Client: My target is the ATP-dependent DNA helicase RecQ-like protein from Acropora muricata, and my binder is a 75-residue minibinder. Which surface does the binder cover?
Target sequence: MADADELFDSACDHVVECFKVENLKDLQRKALKKLVIGEDVFLIQPTGSGKSLIYQSAPMVFDIVKRTTFKSIAVVISPLTSLMQDQVKFLKSIGVTAEFIGEDQQDDAAKTAVEWGDCQIVFGSPESFLSSDRWRKMLSSKVYEERLCLVAVDEAQCISHW
Starting binder sequence: RFTDIEEIFEKAKKKIEKILEEIEESDDDDDEEKEYVKENLDSATLFLPPNFDFPEDLKFRIDVDEDGIMFSFTR

Predicted starting complex, target first:
């Protein structure tokens, strides 16, 4: 039986392969390990330092380390809607199921997939979650209660204005 | 149980405020960590695993490298 450190190393190798990066940066690796053992993490890094890789890869890392029988889900809350769409496009291109929610989302099938827990990564603005009974109800659904592994708040310094 | 998105935001807000207050109130105010936080706060992400509660004692560990500063909290 592999111990937790071996499973985590294996998960990191999988991330490197899926995201086609040469290696995980030291803080990326440390953050993922702390998240898997249940610690909260607040990370301050310049834009472009790779903070997004952490939440983008978290579901597969959790699934490998925890040996889940389902696909884990991460919810990413961000005020920057154009960056969400770019990230969704990128994630789809590497085979990670991802969608965004909110007023700019016009695809009903995408919204249904999100509600049913078919997306590993779900992006939304604070406004989208605050103003919608649909998305609040989703977050309290049995699917999300069981499968949600992470809530990431991007641009966290702005949360006081929300 | 994530039944209320407003509660998630309120708890996240409290964590961030506590971190910033602890950093401002540090007696060792010559440290590079305090200056780095002030200069780069506009680029921060908070990561919350499920069942995130705000512990009464705000004890955190700091990890620093060339790419940034990470604060982590035990449940």
């Amino acid at each position: 039986m592999a111990d937790a450190d071996e499973l985590f190393d294996s998960a990191c190798d999988h991330v490197v392969e899926c995201f086609k990066v040469e290696n995980l940066k030291d803080l990326q690796r440390k953050a993922l390990k702390k998240l898997v053992i249940g610690e909260d993490v607040f990370l301050i890094q310049p834009t472009g330092s790779g903070k997004s890789l952490i939440y983008q890869s978290a579901p597969m890392v959790f699934d490998i380390v925890k040996r889940t029988t389902f696909k884990s889900i991460a919810v990413v809350i961000s005020p920057l809607t154009s960056l969400m769409q770019d990230q969704v496009k990128f994630l789809k291109s590497i085979g990670v199921t991802a969608e965004f929610i909110g007023e700019d989302q016009q695809d009903d099938a995408a919204k249904t997939a999100v509600e049913w827990g078919d997306c590993q990564i779900v992006f939304g603005s604070p406004e989208s979650f605050l103003s919608s009974d649909r998305w609040r109800k989703m977050l309290s659904s049995k699917v999300y209660e069981e499968r949600l592994c992470l809530v990431a708040v991007d641009e966290a310094q702005c949360i006081s204005h929300w | 149980r994530f039944t209320d998105i407003e509660e998630i935001f309120e708890k996240a807000k409290k964590k961030i405020e506590k971190i910033l207050e602890e950093i401002e109130e540090s007696d060792d105010d010559d440290d590079e960590e305090k200056e780095y936080v002030k200069e780069n706060l506009d680029s921060a992400t908070l990561f919350l695993p499920p069942n995130f509660d705000f512990p009464e004692d705000l004890k955190f560990r700091i990890d620093v490298d060339e790419d940034g500063i990470m604060f982590s909290f035990t449940r």

Consultant: It covers two neighboring target strands, D40 to I44 and L150 to D154, whose exposed side chains are mostly nonpolar. Target helices flank them: one carries L27, K30, A31 and K34, another F129, L130, R136 and L139. The binder's strands 2 and 4 pair with the target strands through backbone hydrogen bonds, while its helix 1 lies across F42 and the second target helix. All of this is computed, not measured: a structure prediction model supplies the poses, and its scoring of the interface decides whether a swap is expected to help binding. A swap is carried forward only if its mutant ranks better than the best design so far.

Client: Start with I69E, in the binder's strand 4. What does I69 do there?

Consultant: Its backbone pairs with the backbone of target I44. The E69 mutant is expected to be a weaker binder, so the start remains the best design so far. The backbone pairing survives, which points to the side chain: a charge probably suits this largely nonpolar strand region less well than isoleucine.

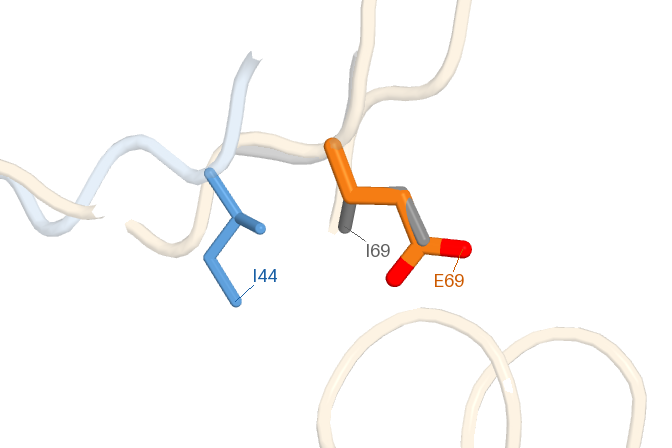
I69E close-up, with the old side chain in gray, the new one in orange and target residue I44 in blue. In every panel, a dashed line is a polar contact in that particular model; only those that persist from model to model count as bonds in the text.

Client: Next is F9Q, in helix 1.

Consultant: F9 rests against the target's I77, P126, L130 and W162. The mutant ranks level with the best design so far, and is not carried forward. Q9 keeps W162, gains contact with I159 and hydrogen-bonds through its side chain to that residue's backbone, but gives up the other three. The new polar contact may roughly offset the lost nonpolar ones.

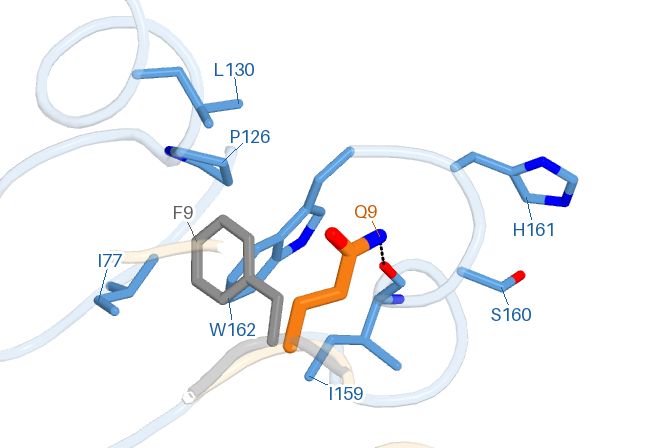
F9Q close-up, with target residues I77, P126, L130, I159 and W162 among those drawn.

Client: What about N40D, in helix 2?

Consultant: N40 makes only slight contact with the target's I44 and P46. The prediction ranks this mutant lower. D40 of the binder has no steady contact with the target, and small contacts made by binder residues F9 and P49 disappear too. An added negative charge beside nonpolar neighbors may be unfavorable, but the contacts do not settle the cause.

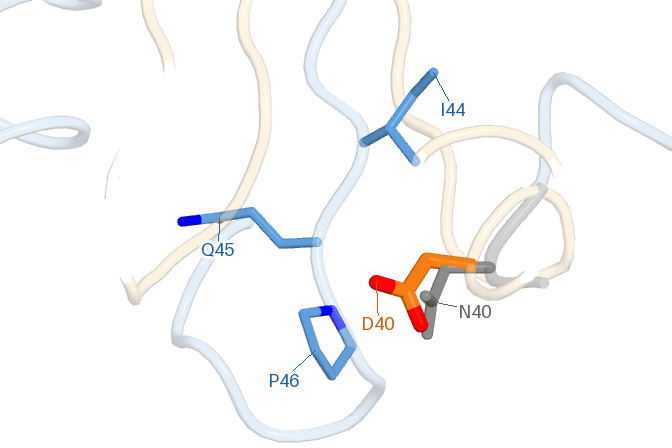
N40D close-up, with target residues I44, Q45 and P46.

Client: And R1H, at the very start of the chain?

Consultant: R1 just grazes the target's E145. Swapping it leaves predicted binding about the same, and H1 grazes E145 in the same way. With so little contact before or after, the side chain here probably matters little.

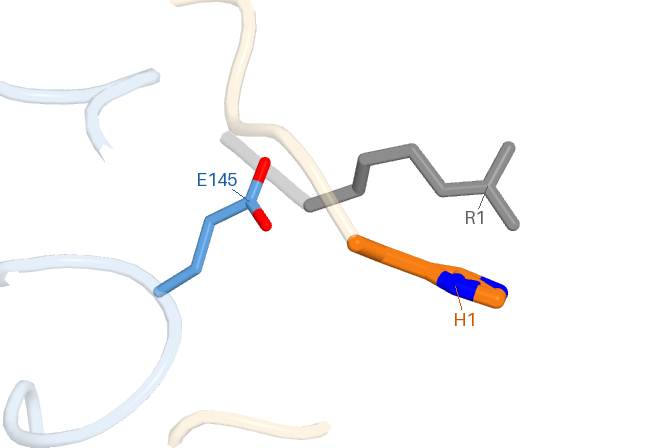
R1H close-up, with target residue E145.

Client: Take I8V, in helix 1.

Consultant: I8 has a light contact with the target's V151. The mutant is expected to bind about as well as the best design so far, without displacing it. V8 touches V151 just as lightly; the two side chains are both nonpolar and differ little in size, which likely explains the small effect.

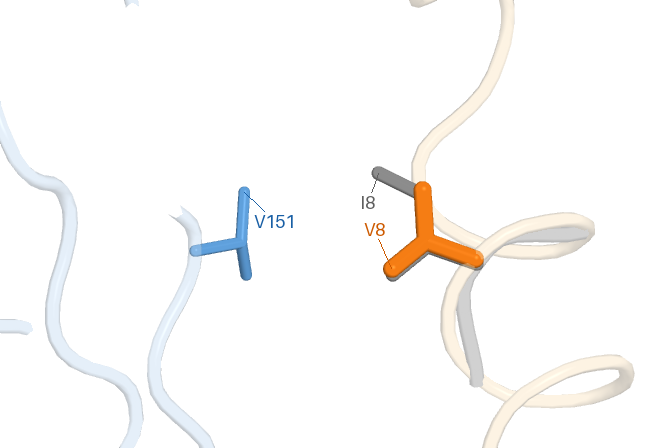
I8V close-up, with target residue V151.

Client: Now a big change in size: G68W, in strand 4.

Consultant: G68 only brushes the target's L27, I44 and Q45. Despite the size of the swap, the ranking hardly moves. W68 lies against L27, K30 and L43, but elsewhere the binder's F47 loses A152 and its D65 loses L27. The large aromatic ring's new contacts may be cancelled by those losses.

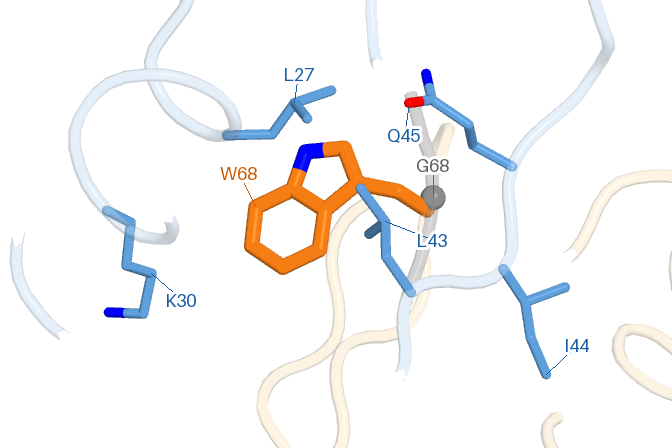
G68W close-up, with target residues L27, K30, L43, I44 and Q45.

Client: P49R, in the loop after strand 2?

Consultant: P49 sits against the target's L35, G38, E39 and D40. This mutant ranks better, and P49R becomes the best design so far. The R49 side chain hydrogen-bonds to the backbones of L35 and C149 and reaches F62, while its own backbone bonds to D40. A long, polar side chain can make hydrogen bonds that proline's cannot, which is the likely gain.

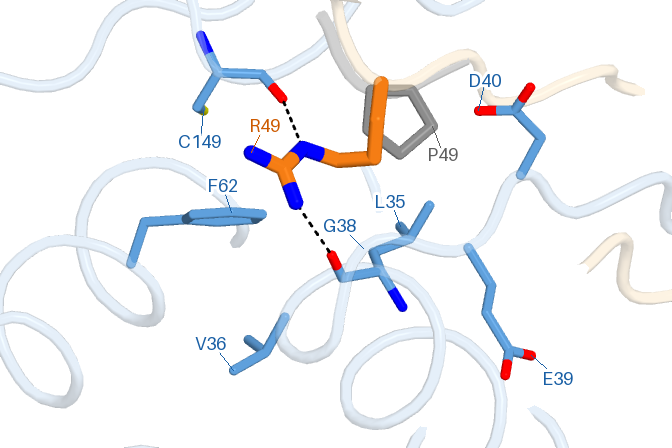
P49R close-up, with target residues L35, G38, D40, F62 and C149 among those drawn.

Client: On that background, T45V, in strand 2.

Consultant: T45 pairs backbone to backbone with the target's L43, touches K51 and D154, and hydrogen-bonds to D154. The mutant comes out about even, so P49R stays in front. V45 keeps the pairing and both neighbors, loses the hydrogen bond and gains contact with Y55. One polar contact traded for a nonpolar one would fit a neutral result.

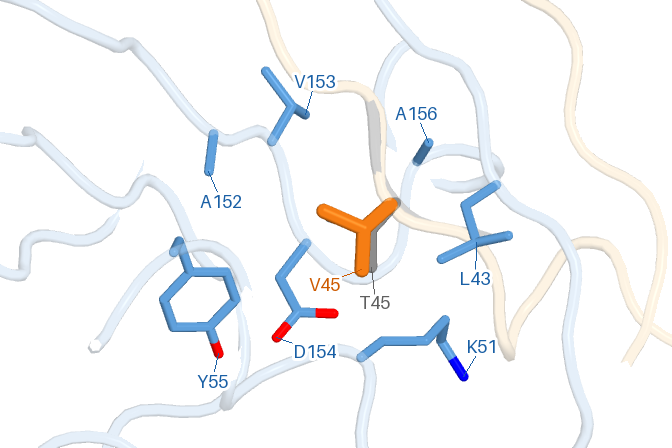
T45V close-up, with target residues L43, K51, Y55 and D154 among those drawn.

Client: A44S is next door.

Consultant: A44 lies against the target's F42, and its backbone pairs with E155 and A156. As a predicted binder, the mutant is no better and no worse. S44 keeps all of that and adds side-chain hydrogen bonds to Q157, both to its backbone and to its side chain. Why these bring no gain is not clear from the contacts.

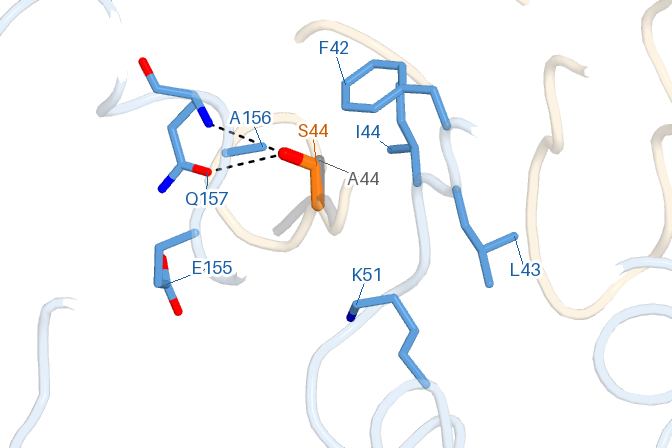
A44S close-up, with target residues F42, E155, A156 and Q157 among those drawn.

Client: F73H, near the end of strand 4?

Consultant: F73 rests on the target's D40 and pairs with it backbone to backbone. H73 is expected to make a weaker binder. It still rests on D40, but the backbone pairing is gone, and some contacts of the binder's F9 and S43 go with it. The lost pairing is a plausible reason, though not an isolated one.

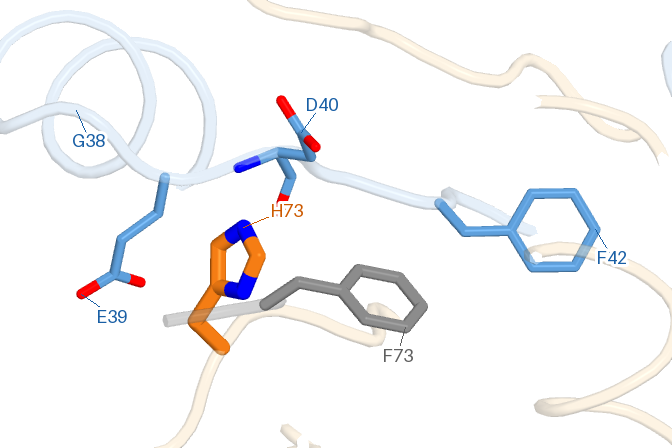
F73H close-up, with target residues G38, E39, D40 and F42.

Client: S43N, in the loop before strand 2.

Consultant: S43 is busy: it pairs with the backbone of the target's Q45, lies against P46, and its side chain hydrogen-bonds to T47 and K51 and to the backbones of Q45 and T47. Even so, the mutant ranks about the same. N43 keeps the backbone pairing, P46 and the bond to the T47 side chain, and its backbone now bonds to K51. Another small polar residue probably preserves enough of the network.

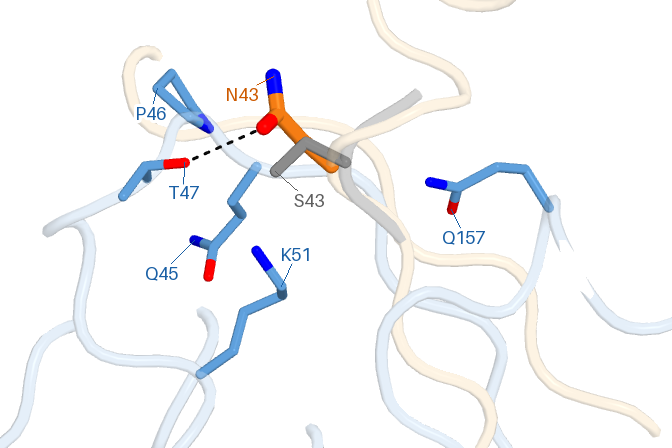
S43N close-up, with target residues Q45, P46, T47 and K51 among those drawn.

Client: I8V again, this time with R49 in place. Does the background matter?

Consultant: Here I8 has a firmer contact with the target's V151. The answer is still a near tie. V8 makes only light contact with I77, L139 and V151, while its helix neighbor I5 gains I77 and L130. Those gains may compensate for valine's smaller reach.

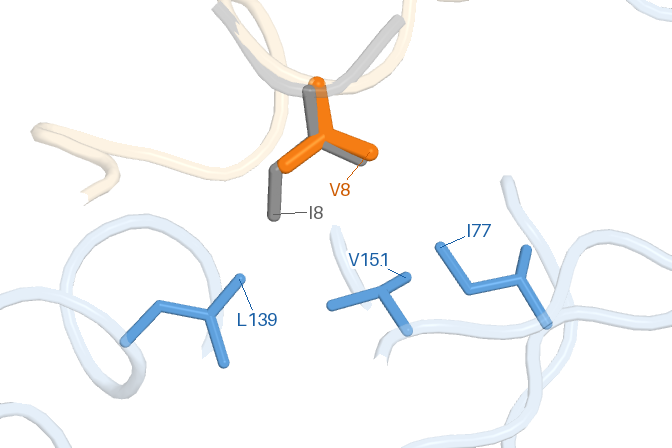
I8V close-up in the P49R background, with target residues I77, L139 and V151.

Client: Back to position 43, with S43T.

Consultant: The old contacts are those already described for S43, with Q45, P46, T47 and K51 of the target. Again there is no real change in rank. T43 keeps the backbone pairing with Q45 and the side-chain bond to that residue's backbone, and its own backbone bonds to K51, but P46 and T47 are lost. The retained hydrogen bonds may be enough to hold the loop in place.

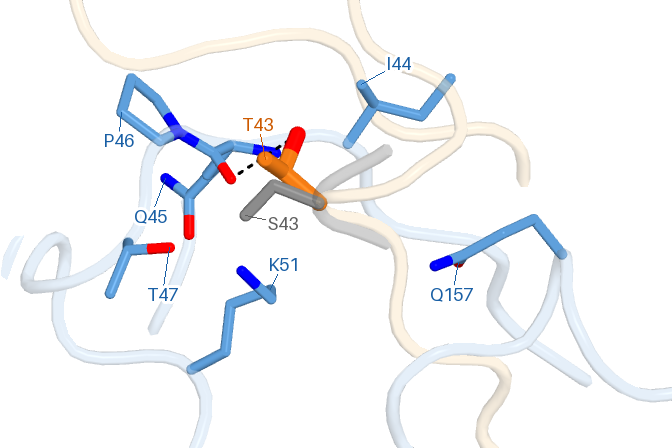
S43T close-up, with target residues Q45, P46, T47 and K51 among those drawn.

Client: D63N, in strand 3, removes a charge.

Consultant: D63 forms a salt bridge with the target's K30. Without it, the mutant is still predicted to bind about equally well. N63 only grazes L27 and K30. This salt bridge therefore seems to contribute little to the predicted ranking.

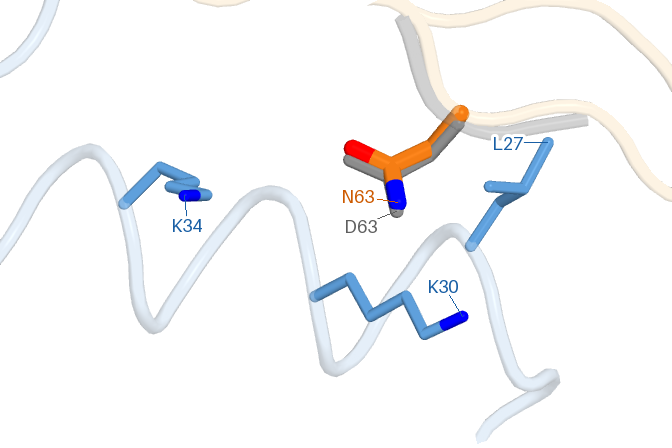
D63N close-up, with target residues L27, K30 and K34.

Client: I19V, in helix 1?

Consultant: I19 lies against the target's F42. The mutant is expected to be a stronger binder, so the best design so far now carries P49R + I19V. V19 keeps the same F42 contact, and the binder's F71 gains I44. Valine's smaller side chain may fit more easily here, but the contacts barely explain the improvement.

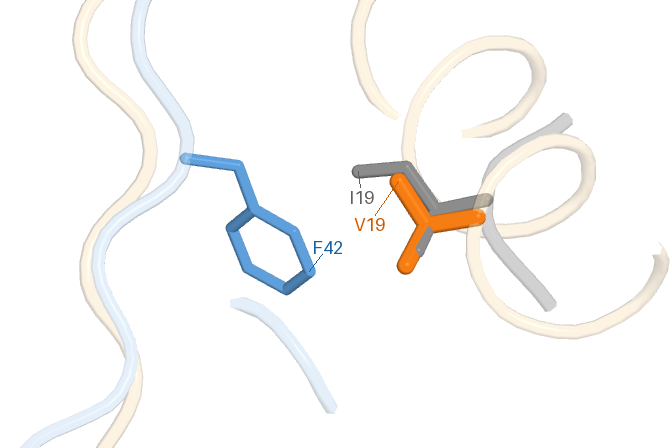
I19V close-up, with target residue F42.

Client: With both swaps in place, try A44L.

Consultant: A44 now touches the target's F42 and I44, and its backbone still pairs with E155 and A156. The leucine mutant ranks worse. L44 keeps the pairing and gains A156 and a backbone bond to Q157, but loses F42 and I44, and helix 1 contacts shift as well. The extra bulk is probably hard to accommodate in this spot.

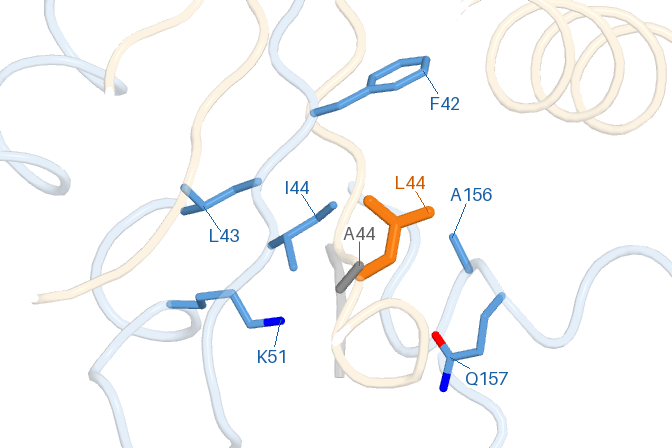
A44L close-up, with target residues F42, I44, A156 and Q157 among those drawn.

Client: R75Y, at the end of the chain.

Consultant: R75 has only a faint contact with the target's G38 in this background. The mutant holds level with the best design so far but does not replace it. Y75 makes the same faint contact, so a side chain this peripheral likely has little influence.

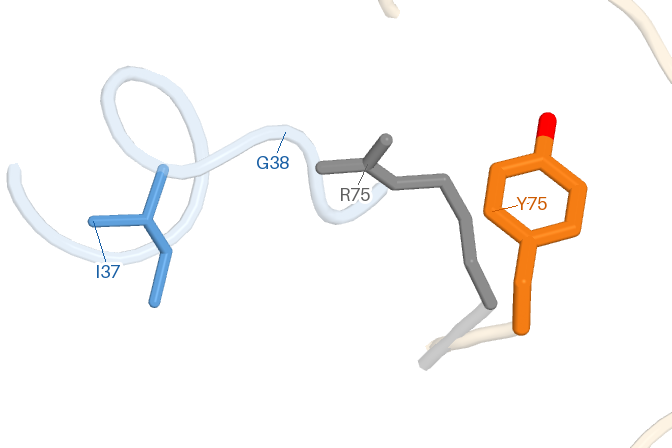
R75Y close-up, with target residues I37 and G38.

Client: And M70Q, in strand 4?

Consultant: M70 lies against the target's K30, A31, K34, V41 and L43. The mutant ranks far lower. Q70 keeps A31, V41 and L43, and its side chain hydrogen-bonds to the backbone of L27, but contact with both lysines is lost, as is the salt bridge from the binder's D63 to K30. D63N removed that bridge at little predicted cost, so the likelier problem is a polar group where a nonpolar side chain fits.

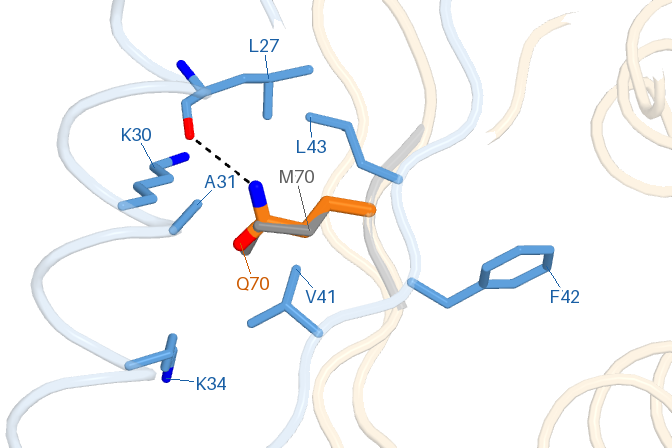
M70Q close-up, with target residues L27, K30, A31, K34, V41 and L43 among those drawn.

Client: Where does that leave the overall best?

Consultant: It is the start with P49R + I19V, predicted to be a far stronger binder than the start itself.
Best binder sequence: RFTDIEEIFEKAKKKIEKVLEEIEESDDDDDEEKEYVKENLDSATLFLRPNFDFPEDLKFRIDVDEDGIMFSFTR

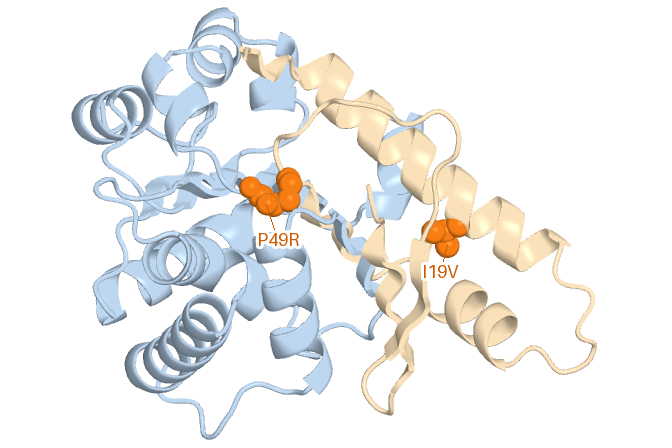
The whole complex, target pale blue and binder pale orange, with the side chains that differ from the start, V19 and R49, as orange spheres.

Client: So what does this target want from a binder?

Consultant: The predictions favor strands that pair with both target strands, with nonpolar side chains over them. Position 70 wants a long nonpolar side chain such as methionine; glutamine costs the most of any swap tried. F47 touches L35, V41, L43, I54, Y55, L150 and A152, which suggests a large nonpolar residue belongs there, though no swap tests it. Position 69 favors isoleucine over glutamate, and position 73 phenylalanine over histidine.

Position 44 should stay small: alanine and serine rank alike, leucine worse. Position 49 rewards arginine, which can reach backbone groups around L35 and C149. Position 19 favors valine over isoleucine, for reasons the contacts leave open. Avoid aspartate at position 40.

Elsewhere there is freedom. Position 43 accepts serine, asparagine or threonine, and position 8 accepts isoleucine or valine. The single swaps at 1, 9, 45, 63, 68 and 75 also change little. More contacts alone do not promise a better rank: W68 and S44 both add some without gain.